# A nanobody against a bacterial NADPH-dependent oxidoreductase

Target, NADPH-dependent oxidoreductase: MLKIAIIIGSTRPGRRGEAVAQWVHEIAQKRSDAIFEIVDIADFNLPLYDEPNPPMFAKYTKPHTLAWSEAINSYDGFVFVTPEYNHAISGALKNAIDFLFNEWKNKAAGIVSYGGGTGGARAAENLRLILGELHVADVRAQVTLSLFTDFENFSILKPAPRQEANANTLFDEVIAWSGALKPLR

Starting nanobody, numbered sequentially along the chain: QVQLVESGGGVVQPGRSLRLSCAASGSISNILNMGWYRQAPGKQRELVASIDSEDGSTNYADSVKGRFTISRDNSKNTMYLQMNSLKPEDTAVYYCYAEVRVPIGGGGSIIRTYWGQGTQVTVSS

The predicted pose of the binder on its target:
Amino acid sequence: MLKIAIIIGSTRPGRRGEAVAQWVHEIAQKRSDAIFEIVDIADFNLPLYDEPNPPMFAKYTKPHTLAWSEAINSYDGFVFVTPEYNHAISGALKNAIDFLFNEWKNKAAGIVSYGGGTGGARAAENLRLILGELHVADVRAQVTLSLFTDFENFSILKPAPRQEANANTLFDEVIAWSGALKPLR
Amino acid sequence: QVQLVESGGGVVQPGRSLRLSCAASGSISNILNMGWYRQAPGKQRELVASIDSEDGSTNYADSVKGRFTISRDNSKNTMYLQMNSLKPEDTAVYYCYAEVRVPIGGGGSIIRTYWGQGTQVTVSS
Repeated sequence: MLKIAIIIGSTRPGRRGEAVAQWVHEIAQKRSDAIFEIVDIADFNLPLYDEPNPPMFAKYTKPHTLAWSEAINSYDGFVFVTPEYNHAISGALKNAIDFLFNEWKNKAAGIVSYGGGTGGARAAENLRLILGELHVADVRAQVTLSLFTDFENFSILKPAPRQEANANTLFDEVIAWSGALKPLR
Repeated sequence: QVQLVESGGGVVQPGRSLRLSCAASGSISNILNMGWYRQAPGKQRELVASIDSEDGSTNYADSVKGRFTISRDNSKNTMYLQMNSLKPEDTAVYYCYAEVRVPIGGGGSIIRTYWGQGTQVTVSS
């Protein structure tokens, strides 16, 4: 059975990414066609990128890199949960992505973004460029959660009813494409 | 690794009560929360109730609020679901689950879900 990581792509105190990832996971737990696990980048305590060798060579030296590598390598696909910070993904997520290379390759990913009126769509497009370099197949379906329509008082996650259907479309595509890519690994 | 064993399922008449138990064993110190899902034939699983391991806060599906109560006995590492005023639509296989923080070397961790094998509850009219 395929294993999919729901990656919490922010680390600041008070981040909404915890609630968003929990909501994604609750929908995923209703399914029996893949295993979904939450992977919180905060739990890995990654400093700013500190490896002496390029990630492509997989010559990691730091315990935090080895732990992060082991976790990411164990998954067949990803669902990235990311805020939009300054029209991009969070710096913390970019840093976590930069630590690895081969562990991402030949896997599919879906994007769940959140932010202002566009629901983090600019961060999602930023992430698609990054995933292209890493040989990750970003699926077409996405979830965009607007602070104006999917949250109460800009803080309490209350997704519009159709967002669950959008999440399930995302899961269908991530599972299908991750399965298609698995033979390449 | 965590192992979960359910018990207490059975066949009952509408309006009666059942109490489900879920015993946890293994690496149980890192359990973050526990709860119950149920699955009727031909339907998706649905969350029934959950309980947070740290503060004991509970959550219930709207369909069971006021009728079901989740609780935990830490001395026995056992979670319970008291199901009162049972209805035919409560008929399902009930699965206990636990979300566990699994340490990885270098200080990292992931959150993993463990499942029981399920126990059948049948409410026949």

All structures and outcomes here are computed, and each verdict on binding rests on a predicted score for the interface rather than a measurement.

## The flanks of CDR3

The first trial pairs Gly106→Trp with Arg112→Asn in the binder's CDR3 and is predicted to destabilize the complex severely. No reliable pose emerges. In the starting design, which remains the incumbent, Gly106 only brushes the target, while Arg112 forms a salt bridge with target Glu37 despite lying near target Lys3. The lost charge or the bulky tryptophan could be responsible.

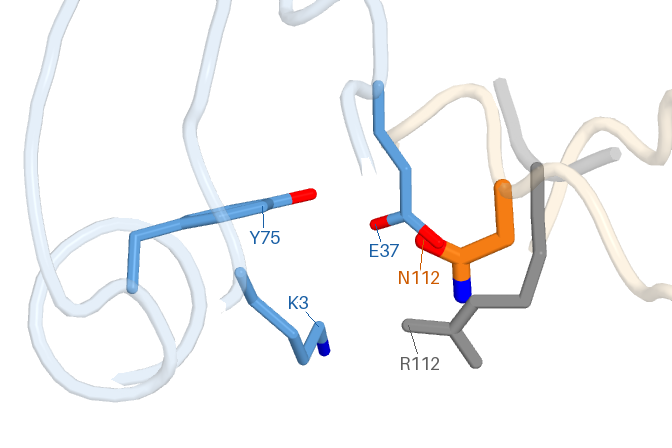
Arg112→Asn near target Lys3, Glu37 and Tyr75, with the old side chain gray, the new one orange and target residues blue. Each close-up shows one of several predicted models, with close polar atoms joined by dashes; the description keeps to bonds found in a majority of the models.

Thr113→Leu is far inferior by the score. The threonine hydrogen-bonds to Gln29 on a target helix. Leucine's side chain cannot do that, which may explain why the model finds no convincing placement.

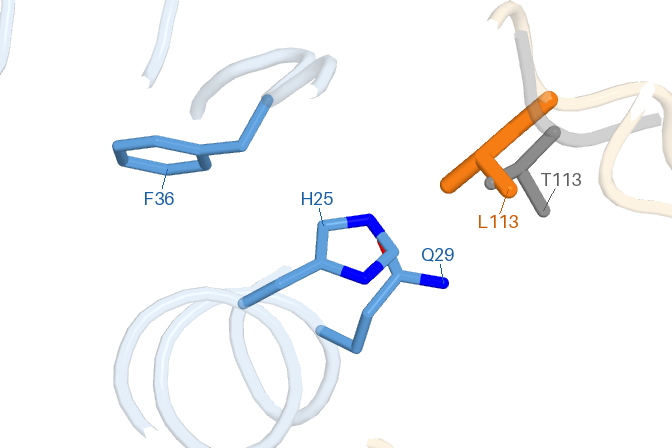
Thr113→Leu beside target His25, Gln29 and Phe36.

With Ile111→Asn, the prediction is a strongly destabilized complex and an uncertain pose. Ile111 makes a backbone-to-backbone hydrogen bond with Ile38 on a target strand. Asparagine could do the same, so this contact alone doesn't explain the result. Perhaps isoleucine's preference for an extended backbone helps hold the pairing.

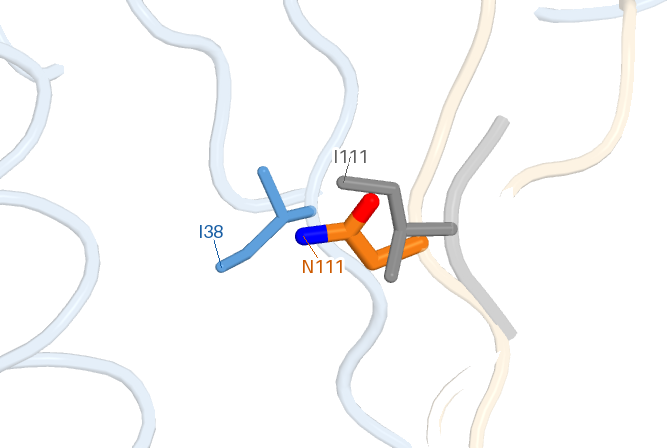
Ile111→Asn beside target Ile38, laid onto the incumbent's pose.

Arg101→Ile also comes out far inferior by the score. The arginine's salt bridge with target Asp43 is impossible for isoleucine, and no dependable pose remains. That aspartate seems to need a positive partner.

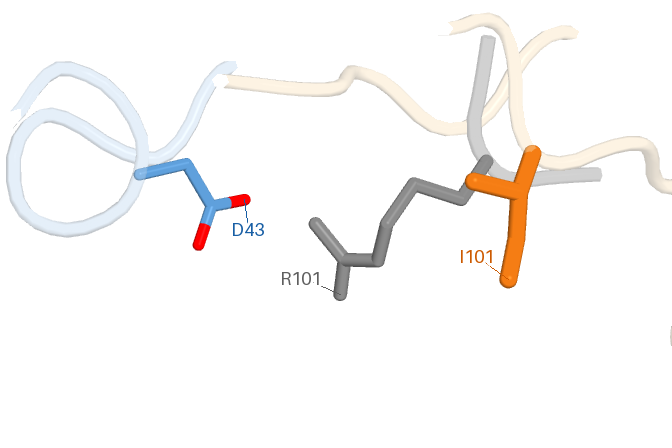
Arg101→Ile beside target Asp43.

Combining Ile110→Thr with Thr113→Leu is predicted to destabilize the complex greatly. Ile110 lightly touches a partly hydrophobic patch including target Val39, Phe44 and Tyr75, and the variant cannot be placed reliably. Since Leu113 does comparable damage alone, we learn little about Thr110.

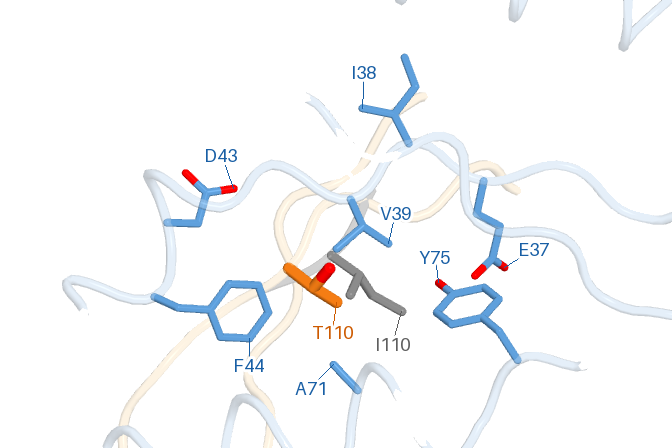
Ile110→Thr among target Glu37, Ile38, Val39, Asp43, Phe44, Ala71 and Tyr75.

## The CDR3 tip and its neighbors

Gly105→Ile plus Gly107→Pro falls far below the incumbent by the score, leaving the pose unresolved. Gly105 grazes target Pro63 and Ala67, and Gly107 grazes Asp43 and Asn45. Such faint contacts explain little, though either replacement could restrict a backbone shape the loop needs.

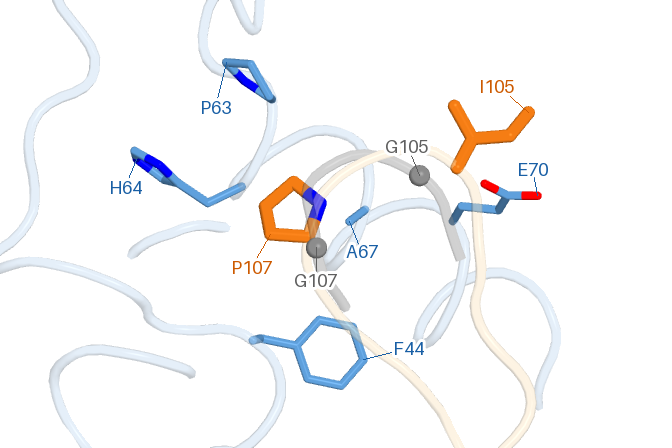
Gly105→Ile and Gly107→Pro near target Phe44, Pro63, His64, Ala67 and Glu70.

A large predicted destabilization follows Gly108→Arg with Arg112→Tyr. Gly108 skims target Asp43, Phe44 and Ala67, where arginine may not fit, and tyrosine gives up the salt bridge to target Glu37. With no trustworthy pose, the two effects can't be separated.

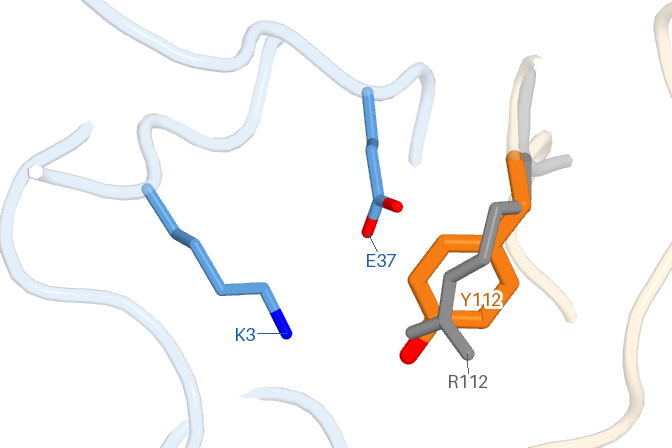
Arg112→Tyr near target Lys3 and Glu37, laid onto the incumbent's pose.

Glu99→Lys together with Gly108→Ser is much inferior by the score and yields no clear pose. Glu99 hydrogen-bonds to target His25, and lysine replaces that acceptor with a positively charged donor. This is a plausible cause, but the added serine may contribute.

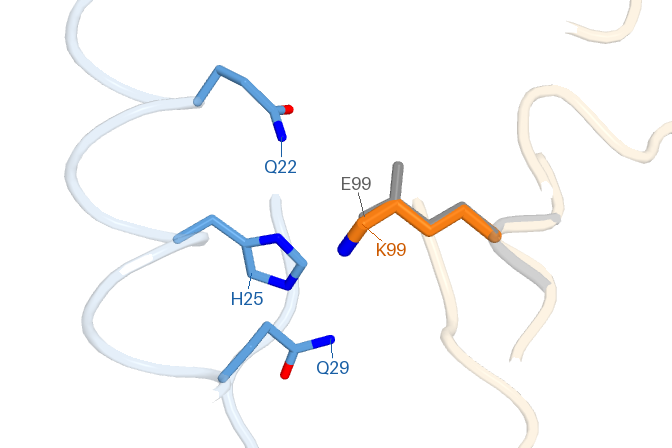
Glu99→Lys near target Gln22, His25 and Gln29, laid onto the incumbent's pose.

Ile104→Val leaves predicted stability about unchanged. Isoleucine rests against target Phe44 and the helix bearing Ala67, Glu70 and Ala71, whereas valine keeps only Phe44. The aromatic ring therefore looks like the more important partner. The incumbent stays.

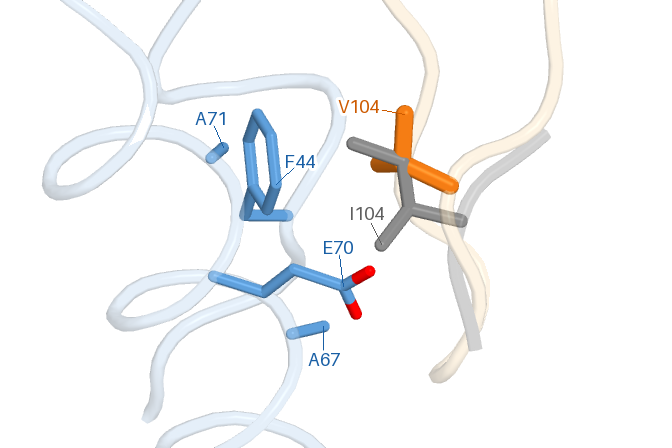
Ile104→Val beside target Phe44, Ala67, Glu70 and Ala71.

Gly108→Ala is roughly level by the score and isn't kept. The new methyl group meets target Phe44, while binder Ile104 loses its packing with target Ala71. A small side chain evidently fits, with no net benefit.

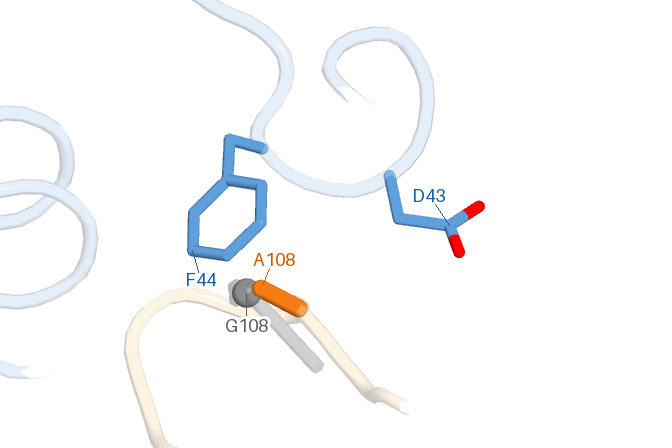
Gly108→Ala beside target Asp43 and Phe44.

The pair Ile110→Leu and Arg112→Gly is predicted to destabilize the complex heavily, and no firm pose results. Leucine reshapes a light hydrophobic contact, while glycine removes the salt bridge to target Glu37 and loosens the backbone. Arg112 is the common thread with earlier trials, although it is never changed alone.

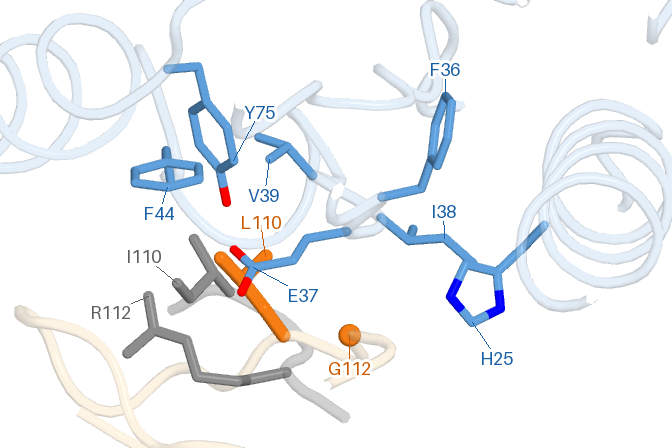
Ile110→Leu and Arg112→Gly near target His25, Phe36, Glu37, Ile38, Val39, Phe44 and Tyr75.

## Around target Asp43 and Phe44

By the score, Arg101→Tyr is far inferior. Tyrosine can donate a hydrogen bond but cannot reproduce the salt bridge to target Asp43, and the pose is again uncertain. Alongside the isoleucine result, this points to charge as the requirement.

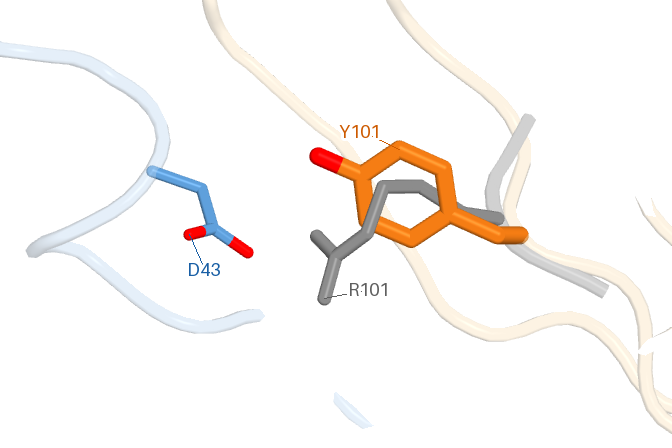
Arg101→Tyr beside target Asp43.

Gly105→Lys is predicted to stabilize the complex and gives a new incumbent. The lysine itself only grazes target Ala67, where glycine brushed both Pro63 and Ala67. The gains lie further along the binder: Gly108 forms a backbone-to-backbone hydrogen bond with target Asp43, and Ser109 also hydrogen-bonds to that residue. The benefit is probably indirect, through loop shape.

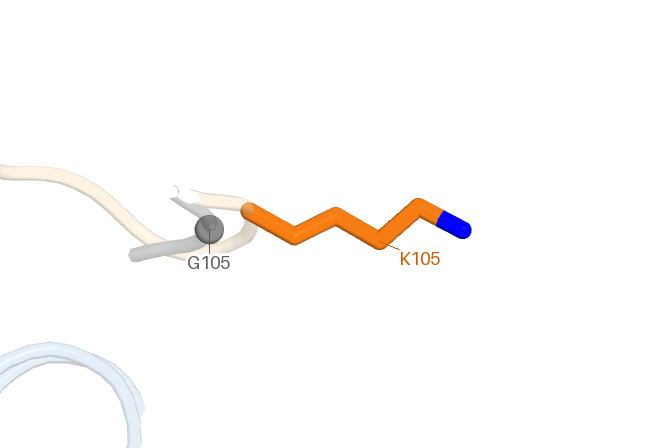
Gly105→Lys, with no target residue close enough to be drawn.

Adding Arg101→Lys and Ile110→Val produces a design superior by the score, and both edits carry forward. Lysine preserves the salt bridge with target Asp43, consistent with a need for positive charge. Valine packs against target Val39, which isoleucine only brushed. Neither edit is tested alone, so the credit can't be assigned.

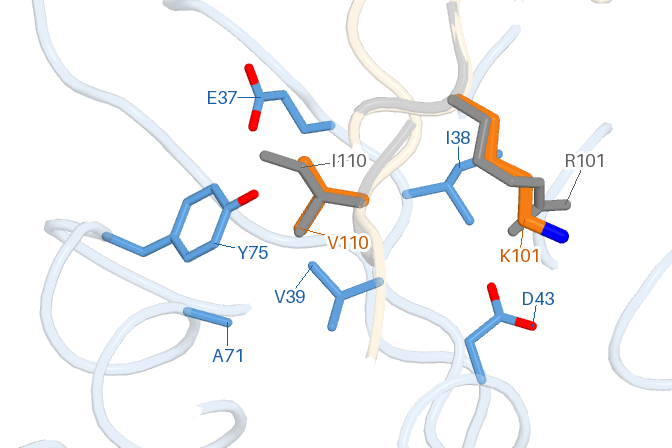
Arg101→Lys and Ile110→Val near target Glu37, Ile38, Val39, Asp43, Ala71 and Tyr75.

Glu99→Tyr with Gly108→Lys sharply destabilizes the complex in the prediction. The binder gives up the carboxylate that hydrogen-bonds to target His25 and gains a long side chain next to target Asp43 and Phe44. Either could account for the lack of a credible pose.

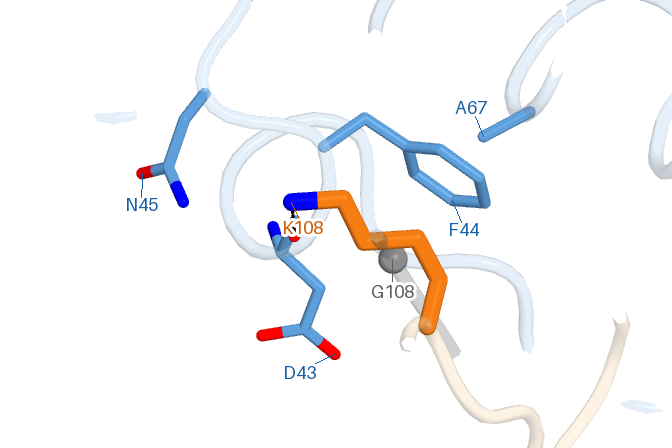
Gly108→Lys near target Asp43, Phe44, Asn45 and Ala67.

Ile104→Leu and Gly106→Pro together are predicted to stabilize the complex, making this variant the incumbent. Leucine keeps target Phe44 but lets go of Ala67, Glu70 and Ala71. Proline now packs on Ala67 and Glu70, where glycine made only glancing contact with that region. Elsewhere, binder Glu99 gains packing against target His25, and binder Val110 loses its packing on Val39. The two new residues appear to share the surface Ile104 covered, and proline may stiffen the loop, but their contributions aren't isolated.

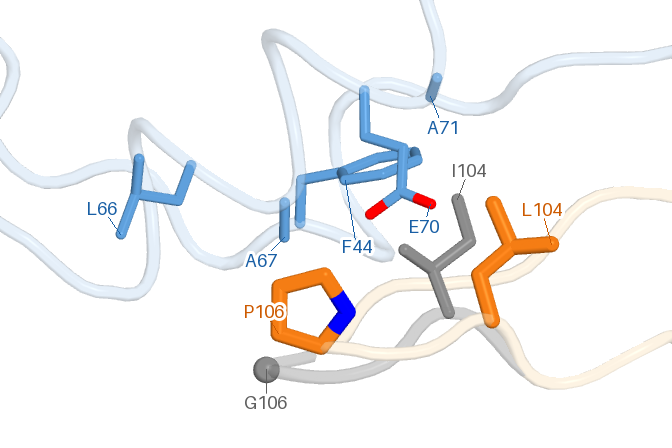
Ile104→Leu and Gly106→Pro against target Phe44, Leu66, Ala67, Glu70 and Ala71.

Glu99→His plus Gly108→Arg is far inferior by the score, with no settled pose. Glu99 both packs against and hydrogen-bonds to target His25 in the incumbent, and histidine may be a poor substitute. Arginine again risks crowding target Asp43 and Phe44. Every edit at 99 comes with one at 108, so the cause stays open.

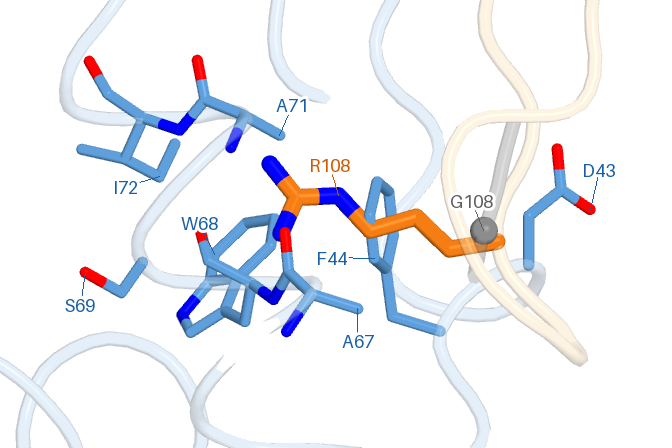
Gly108→Arg near target Asp43, Phe44, Ala67, Trp68 and Ala71, laid onto the incumbent's pose.

Ser109→Arg with Val110→Met is predicted to destabilize the complex substantially. Locally it looks attractive: arginine replaces serine's hydrogen bond to target Asp43 with a salt bridge and packing, and methionine turns light contact into packing on target Ala71 and Tyr75. But the pose shifts. Binder Arg45, Leu104 and Pro106 pick up some packing, yet Arg45 loses its hydrogen bonds to the backbone of target Gln29 and Arg31, and Glu99 loses its bond to target His25. The larger side chains seem to gain local contacts at the expense of distant ones, and neither is kept.

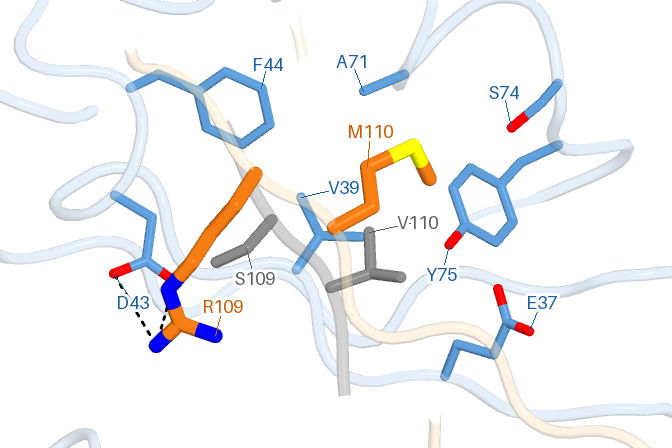
Ser109→Arg and Val110→Met near target Glu37, Val39, Asp43, Phe44, Ala71, Ser74 and Tyr75.

## The whole interface

The best design carries Arg101→Lys, Ile104→Leu, Gly105→Lys, Gly106→Pro and Ile110→Val. It is far superior to the start by the score, and its interface is modelled with confidence.

Final nanobody: QVQLVESGGGVVQPGRSLRLSCAASGSISNILNMGWYRQAPGKQRELVASIDSEDGSTNYADSVKGRFTISRDNSKNTMYLQMNSLKPEDTAVYYCYAEVKVPLKPGGSVIRTYWGQGTQVTVSS

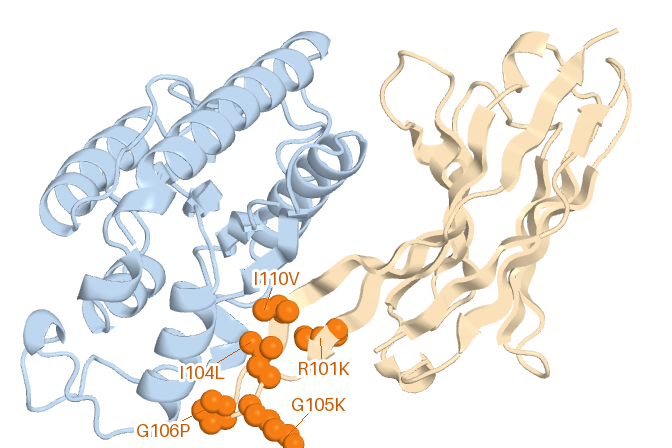
The final complex, with the target pale blue, the binder pale orange and the side chains that differ from the start as orange spheres.

The predictions favor a binder that keeps its polar anchors: a positive side chain at 101 for target Asp43, threonine at 113 for target Gln29, and isoleucine at 111 pairing with target Ile38. Arg112 opposite target Glu37 and Glu99 opposite target His25 also look worth keeping, though that evidence comes from paired edits. Binder framework residues Tyr37, Gln44 and Arg45, never edited, hold the stretch from target Gln29 to Arg31.

At the loop tip, the models favor an aliphatic residue at 104 on target Phe44, with leucine accompanied by Pro106 against target Ala67 and Glu70. Lys105 appears to help Ser109 hydrogen-bond to target Asp43. Position 108 tolerates glycine or alanine, and 110 accommodates valine or isoleucine.

They disfavor uncharged replacements at 101, leucine at 113 and asparagine at 111. Long side chains at 108 are suspect, as is extra bulk at 109 and 110 together, which gains contacts while moving the binder off its other anchors.